# Substitutions in a nanobody designed against an EfeO-type cupredoxin-like protein

The target is an EfeO-type cupredoxin-like domain-containing protein from Ignavibacteria, possibly a single domain of it: MKNLIFVFSFFFFSGMLYAQADTTIILNEDVENFAVPEELEIEVGKTVKFMTTGAEFRILILDAFDIFENEDSNVTIDLNSDSPESAIYKLKKRATSIEKIYFIFCITNNTWIEAPPRIVLNAAR

The starting binder is a nanobody (VHH) of 121 residues: QVQLVESGGGLVQAGGSLRLSCAASGYIKGIVIAGWFRQAPGKEREGVAAMFPVPGFTLYADSVKGRFTISRDKGKNTVYLQMDSLKPEDTATYYCAAIVEIGPGDYENHWGQGTQVTVSS

This is the structural model for those sequences.
Amino acid sequence: MKNLIFVFSFFFFSGMLYAQADTTIILNEDVENFAVPEELEIEVGKTVKFMTTGAEFRILILDAFDIFENEDSNVTIDLNSDSPESAIYKLKKRATSIEKIYFIFCITNNTWIEAPPRIVLNAAR
Amino acid sequence: QVQLVESGGGLVQAGGSLRLSCAASGYIKGIVIAGWFRQAPGKEREGVAAMFPVPGFTLYADSVKGRFTISRDKGKNTVYLQMDSLKPEDTATYYCAAIVEIGPGDYENHWGQGTQVTVSS
Repeated sequence: MKNLIFVFSFFFFSGMLYAQADTTIILNEDVENFAVPEELEIEVGKTVKFMTTGAEFRILILDAFDIFENEDSNVTIDLNSDSPESAIYKLKKRATSIEKIYFIFCITNNTWIEAPPRIVLNAAR
Repeated sequence: QVQLVESGGGLVQAGGSLRLSCAASGYIKGIVIAGWFRQAPGKEREGVAAMFPVPGFTLYADSVKGRFTISRDKGKNTVYLQMDSLKPEDTATYYCAAIVEIGPGDYENHWGQGTQVTVSS
């Protein structure tokens, strides 16, 4: 089947594009909390990255060592059209679930003080 | 219960200065983000200045850069907006807003009732 050969070649190329993080949080200046999803449910040991659709954002995650492996107490992430993606963050192994609120400023639109988005880290069963 | 109360508004001549204060009443562990917004009659509310006390940086609207300074009293839960070189276009009701920590991992978003700033030519 000619479609199968084409799909295989496309799938291999697309597979390389998928292999960066388990989940991406998209920053968008047109949504209320700037983050999609505004609440991310994710399991221990998974990975996440942040990505802008073009606007300039600054993200602040206080006490990031509570939910991320190998992080400092506070994490600041600057995203813009030249650097649209963050580093990849791995969720810490934990016995109990935790919620982590984080804060976003949209520098492009000069807007701030929104309802903060969150990551809900679910402990493994 | 946490409340934010603005003070320091008034009538001032163009080119003059005012200092707005925003005091948090009630118990808080600390301020995570604080900011000032303004709204003139018939206009939408706009952000003026914001600060992150930790790690300690500030943001300003382009229209006020170099004229306005946001700051805080380290020993008190009070945020300030120093407004210099005031213009008639700065005439608005000014609101403070803050996200405060009231317990471990427990945050609240609060707004003040507003203070009027009027700049005469």

The site lies mainly on target strands bearing the hydrophobic L60, L62, I101, F103, F105 and W112, together with the charged R58. The binder initially meets it with all three complementarity-determining regions (CDRs) and framework F37. Residues are numbered sequentially along each chain, not by an antibody scheme.

Every structure and binding outcome here is computed; none is measured. Each mutant is compared with the parent sequence, meaning the best design up to that point.

## F57→Y

The F57→Y mutant is predicted to bind less tightly than the parent sequence. In CDR2, binder F57 rests against target R58. Tyrosine adds only a hydroxyl, which may be poorly accommodated, but the mutant has no reliable placement to show why.

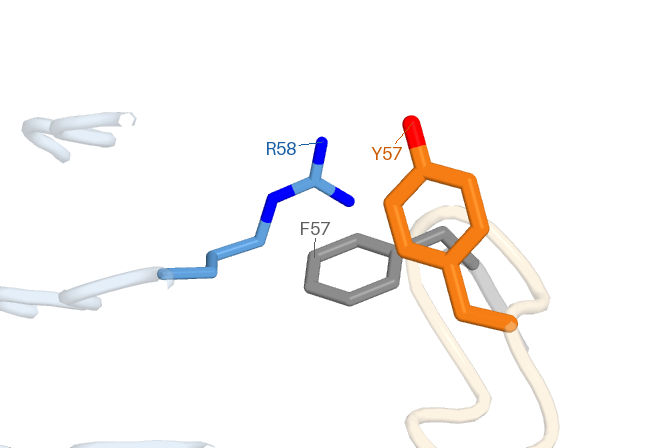
F57→Y beside target R58, with the old side chain gray, the new one orange and target residues blue, as in all close-ups. Here and below, any dashes link polar atoms that lie close in one sampled model; the discussion ignores those that don't recur across predictions.

## Y107→R

With Y107→R in place, modelled binding is looser. This CDR3 tyrosine lies against target I101 and F103, and the mutant cannot be positioned with confidence. A flexible, charged arginine is probably a poor substitute for a ring on this nonpolar surface.

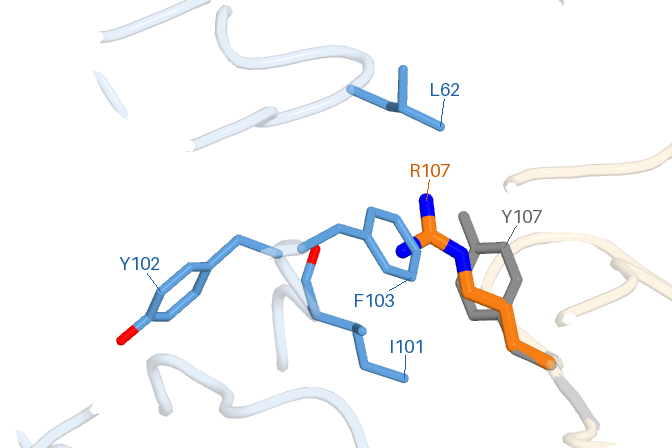
Y107→R laid onto the parent's pose, with target L62, I101, Y102 and F103.

## I33→N

The predicted verdict on I33→N is weaker binding. Binder I33, in CDR1, contacts target F103 and F105, whereas the mutant's placement is uncertain. Burying an amide against aromatic rings would plausibly cost hydration without offering good hydrogen bonds in return.

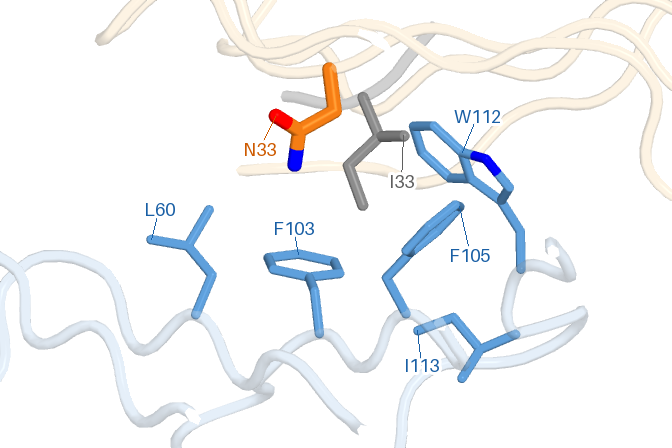
I33→N near target L60, F103, F105, W112 and I113.

## Y107→N

The Y107→N mutant is expected to bind far less tightly than its parent. No dependable complex emerges. Asparagine is short as well as polar, so it probably cannot cover target I101 and F103 as the tyrosine ring does.

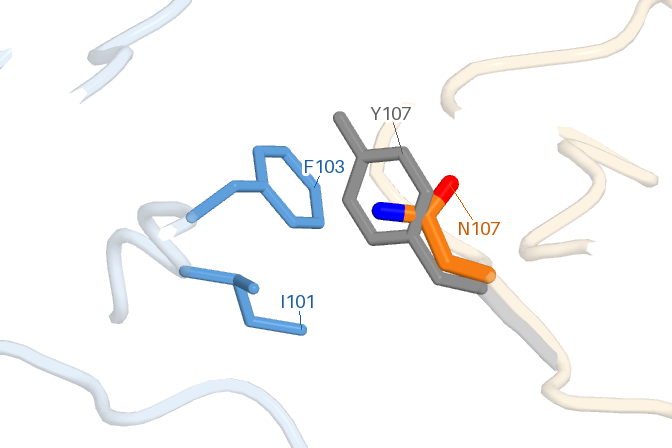
Y107→N laid onto the parent's pose, with target I101 and F103.

## G35→N + L59→I

Once G35→N + L59→I are introduced, the model binds more loosely. In the parent, CDR1 G35 only grazes target W112, and CDR2 L59 leans on target F105. One substitution adds bulk and the other moves a branch toward the backbone, but their effects cannot be separated, and the mutant's orientation is unresolved.

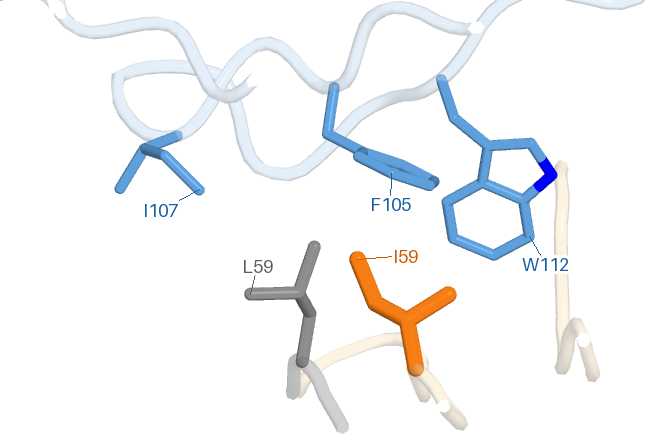
L59→I near target F105, I107 and W112.

## V32→P

For V32→P, the computed verdict is worsened binding. Binder V32, in CDR1, touches target L62 and F103; the mutant yields no trustworthy arrangement. Proline removes a backbone hydrogen-bond donor and restricts the chain, which may distort the loop.

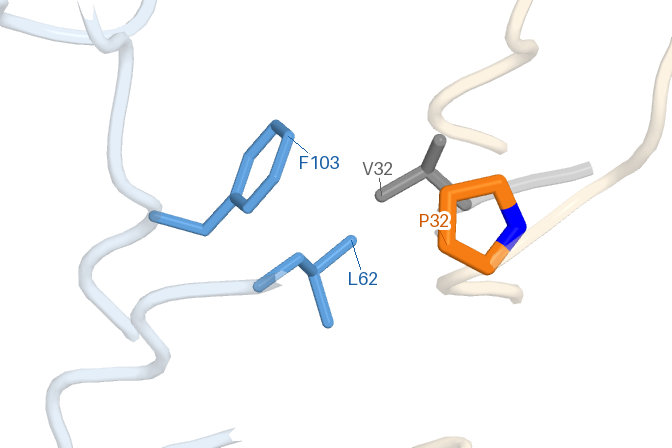
V32→P beside target L62 and F103.

## G105→N

The G105→N mutant is predicted to bind more tightly and becomes the parent sequence. The CDR3 glycine makes no persistent target contact, whereas asparagine hydrogen-bonds to the backbone of target E99. The gain likely comes from adding a polar anchor without sacrificing a hydrophobic side chain.

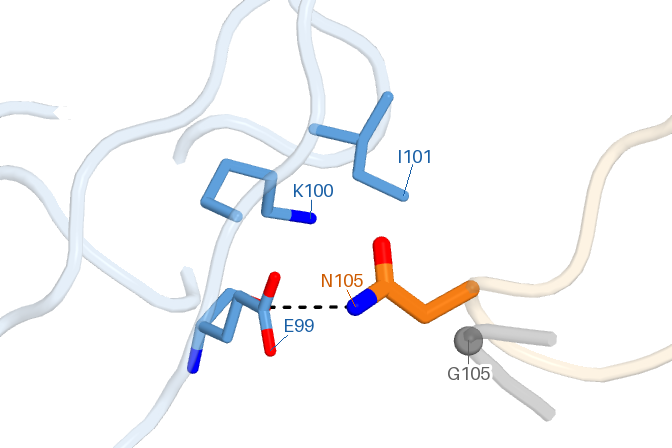
G105→N near target E99, K100 and I101.

## I33→N + N105→W

With I33→N + N105→W, predicted binding is far looser. In this parent, binder I33 sits against target W112, and binder N105 bonds to the target E99 backbone. The mutant, which cannot be placed reliably, replaces a nonpolar contact with an amide and an amide with a bulky ring. I33→N was unfavorable alone in the starting design, but the tryptophan's share is unknown.

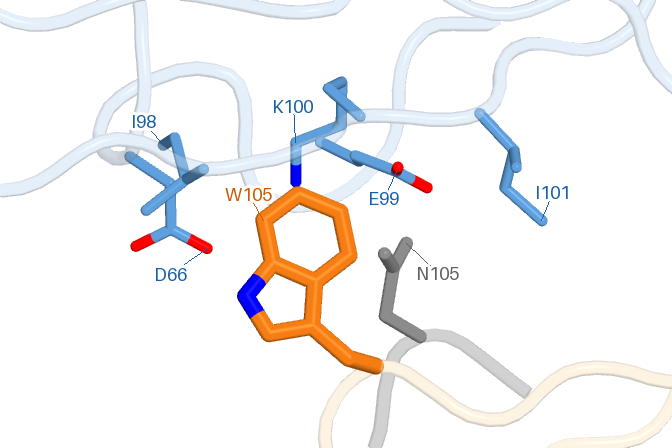
N105→W near target D66, I98, E99, K100 and I101.

## L59→N

The modelled verdict on L59→N is greatly improved binding, and the substitution is carried forward. Asparagine keeps the leucine's contact with target F105 while hydrogen-bonding to target N110 and the backbone of target I107. The position apparently borders the hydrophobic patch, where an amide can find partners.

Elsewhere, the backbone of binder V48 bonds to target N110, binder F52 reaches target R58, and binder P55 meets target T76, although binder V32 leaves target L62.

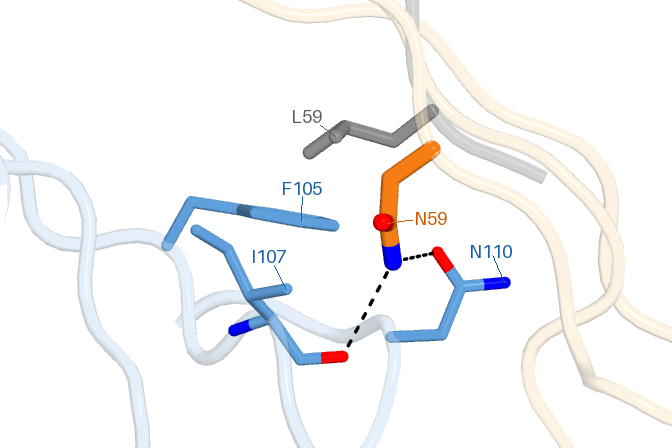
L59→N with target F105, I107 and N110.

## F57→Y in the N59 + N105 background

The F57→Y mutant is expected to bind less tightly than this parent. Binder F57 now spans target R58, F105 and I107. Tyrosine keeps R58 and F105 but loses I107, suggesting that its hydroxyl prevents the ring from seating fully.

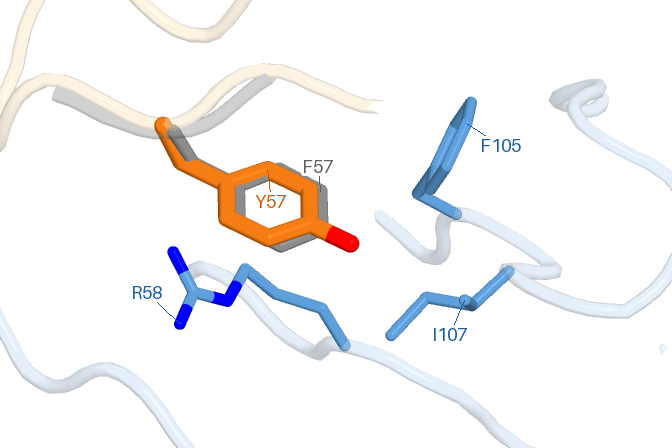
F57→Y with target R58, F105 and I107.

## N59→S

Once N59→S is made, the binder is predicted to bind about as before, and the parent keeps asparagine. Serine retains the contact with target F105 and the hydrogen bond to target N110, but not the bond to the target I107 backbone. That bond seems dispensable when a small polar residue still reaches target N110.

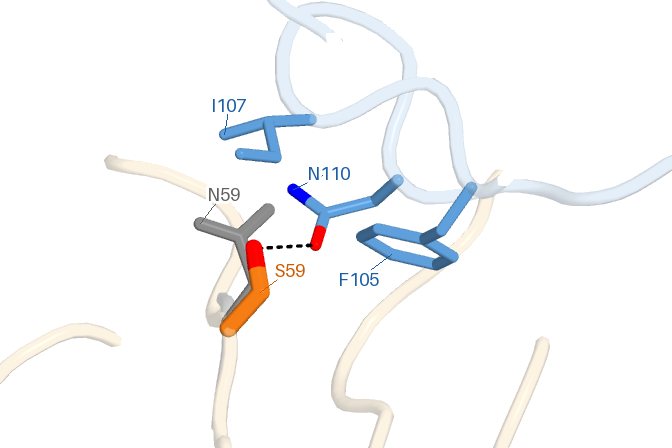
N59→S with target F105, I107 and N110.

## P55→V

The computed verdict on P55→V is improved binding, making this mutant the new parent. Both residues touch target T76 from CDR2, so the local contacts do not explain the gain. Binder V32 regains target L62, perhaps because removing proline lets the loops settle differently.

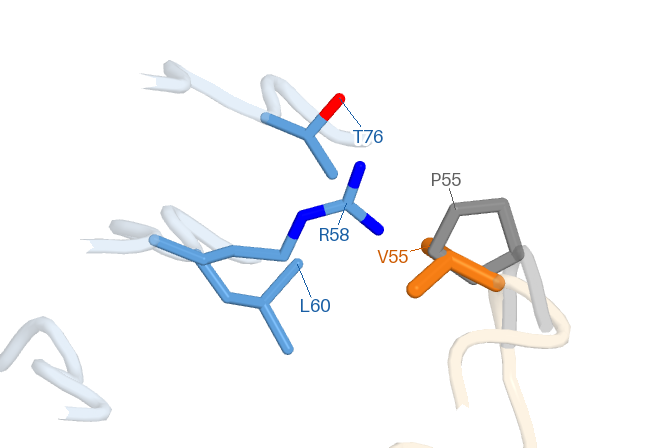
P55→V near target R58, L60 and T76.

## F57→Y + Y107→R

The F57→Y + Y107→R mutant is predicted to bind far less tightly than its parent. Binder Y57 keeps target R58 but loses target F105 and I107, while binder R107 keeps target I101 and F103 but loses target L62. Binder N59 also gives up its bond to the target I107 backbone, and binder N105 loses target E99 and I101. Each substitution was unfavorable alone in earlier backgrounds, so both probably contribute.

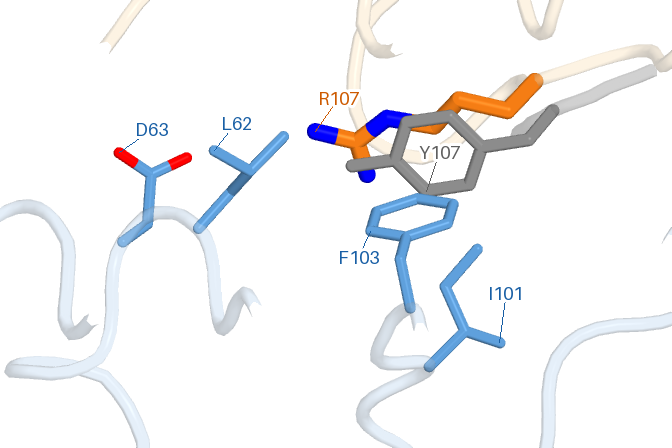
Y107→R with target L62, D63, I101 and F103.

## V32→I

With V32→I in place, modelled binding is essentially unchanged, and valine stays. Isoleucine still touches target F103 but no longer target L62. A slightly larger branched side chain thus seems tolerated here, without offering any advantage.

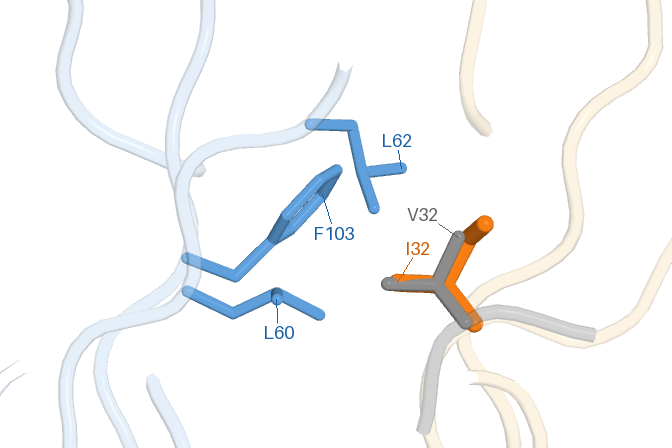
V32→I near target L60, L62 and F103.

## F57→D

For F57→D, the predicted verdict is steady binding, so the parent retains phenylalanine. Aspartate trades the ring's packing against target R58, F105 and I107 for a salt bridge with R58. Binder V54 gains target N74, while binder N105 loses target I101. Charge pairing plausibly offsets the lost packing, a compensation that neutral tyrosine cannot supply.

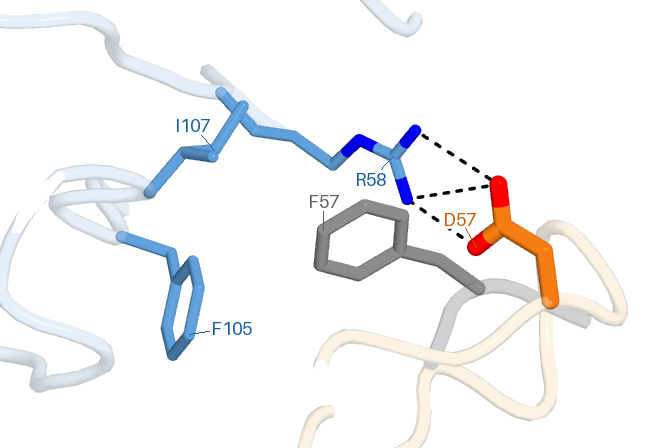
F57→D with target R58, F105 and I107.

## I33→P

The I33→P mutant is expected to bind less tightly than the parent sequence. Proline still contacts target W112, but neighboring binder V32 loses target L62. Since V32→I loses that contact at no apparent cost, a constrained CDR1 backbone or a poorer fit against the tryptophan is the likelier cause.

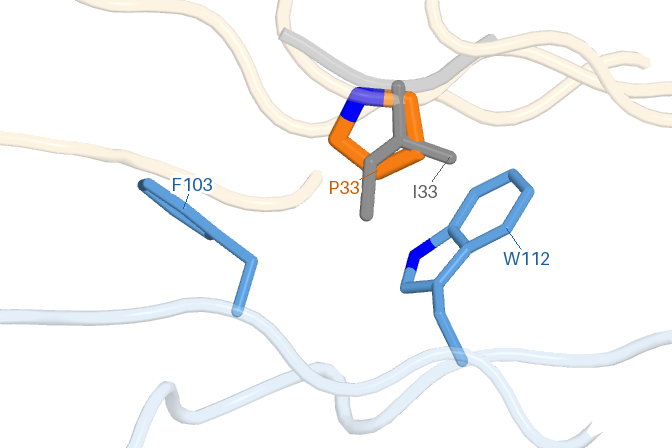
I33→P beside target F103 and W112.

## F52→M + I99→L

Once F52→M + I99→L are introduced, predicted binding is tighter, and both are kept. In CDR2, methionine preserves contact with target R58 and L60 but gives up target F105. In CDR3, leucine keeps target F103 and W112 and adds target I113.

Binder Y107 gains target P116, and binder N109 bonds to the target I113 backbone. Meanwhile, binder V32 loses target L62, the backbone of binder G47 loses its bond to target N110, and binder N105 loses its bond to target E99. Closer engagement of the target loop after W112 may outweigh these losses, but neither substitution can be credited alone.

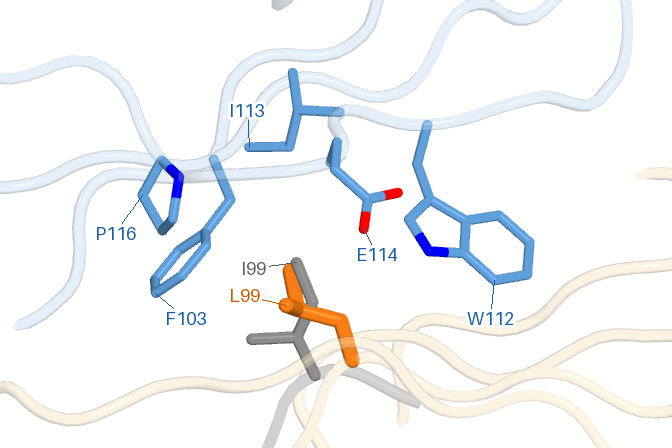
I99→L with target F103, W112, I113, E114 and P116.

## The resulting design

The best design carries F52→M + P55→V + L59→N + I99→L + G105→N. Its interface is modelled with confidence, and it is predicted to bind far more tightly than the starting nanobody.

Its sequence is: QVQLVESGGGLVQAGGSLRLSCAASGYIKGIVIAGWFRQAPGKEREGVAAMMPVVGFTNYADSVKGRFTISRDKGKNTVYLQMDSLKPEDTATYYCAALVEIGPNDYENHWGQGTQVTVSS

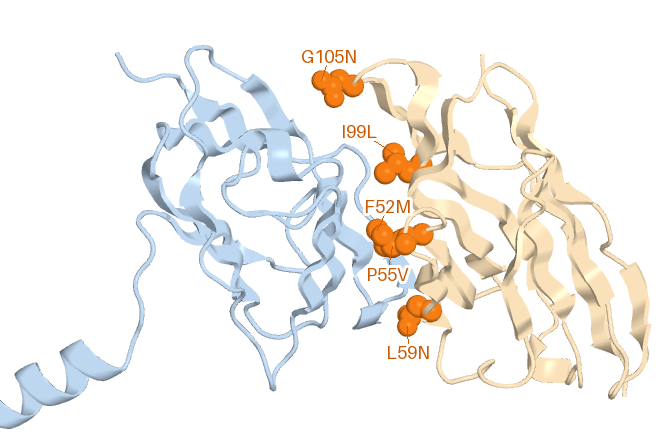
The final complex, with the target pale blue, the binder pale orange and side chains that differ from the start shown as orange spheres.

## What the target asks of a binder

The predictions favor nonpolar coverage of target F103, F105 and W112, supplied by binder V32, I33, F37, A50, F57, A97, L99 and Y107. Valine or isoleucine suits binder position 32, isoleucine position 33, and tyrosine position 107. Near target R58, binder position 57 accepts either a phenylalanine that packs or an aspartate that pairs with the charge. Valine is preferred to proline at binder position 55, while M52 and L99 are supported only as a pair.

Polar side chains are favored where they find partners at the margin: asparagine or serine at binder position 59, near target I107 and N110, and binder N109 beside target W112 and the backbone of I113 and E114. Asparagine also outperforms glycine at binder position 105, although its hydrogen bond does not persist in the final model.

The predictions disfavor proline at binder positions 32 and 33, asparagine at 33 and 107, arginine at 107 and tyrosine at 57.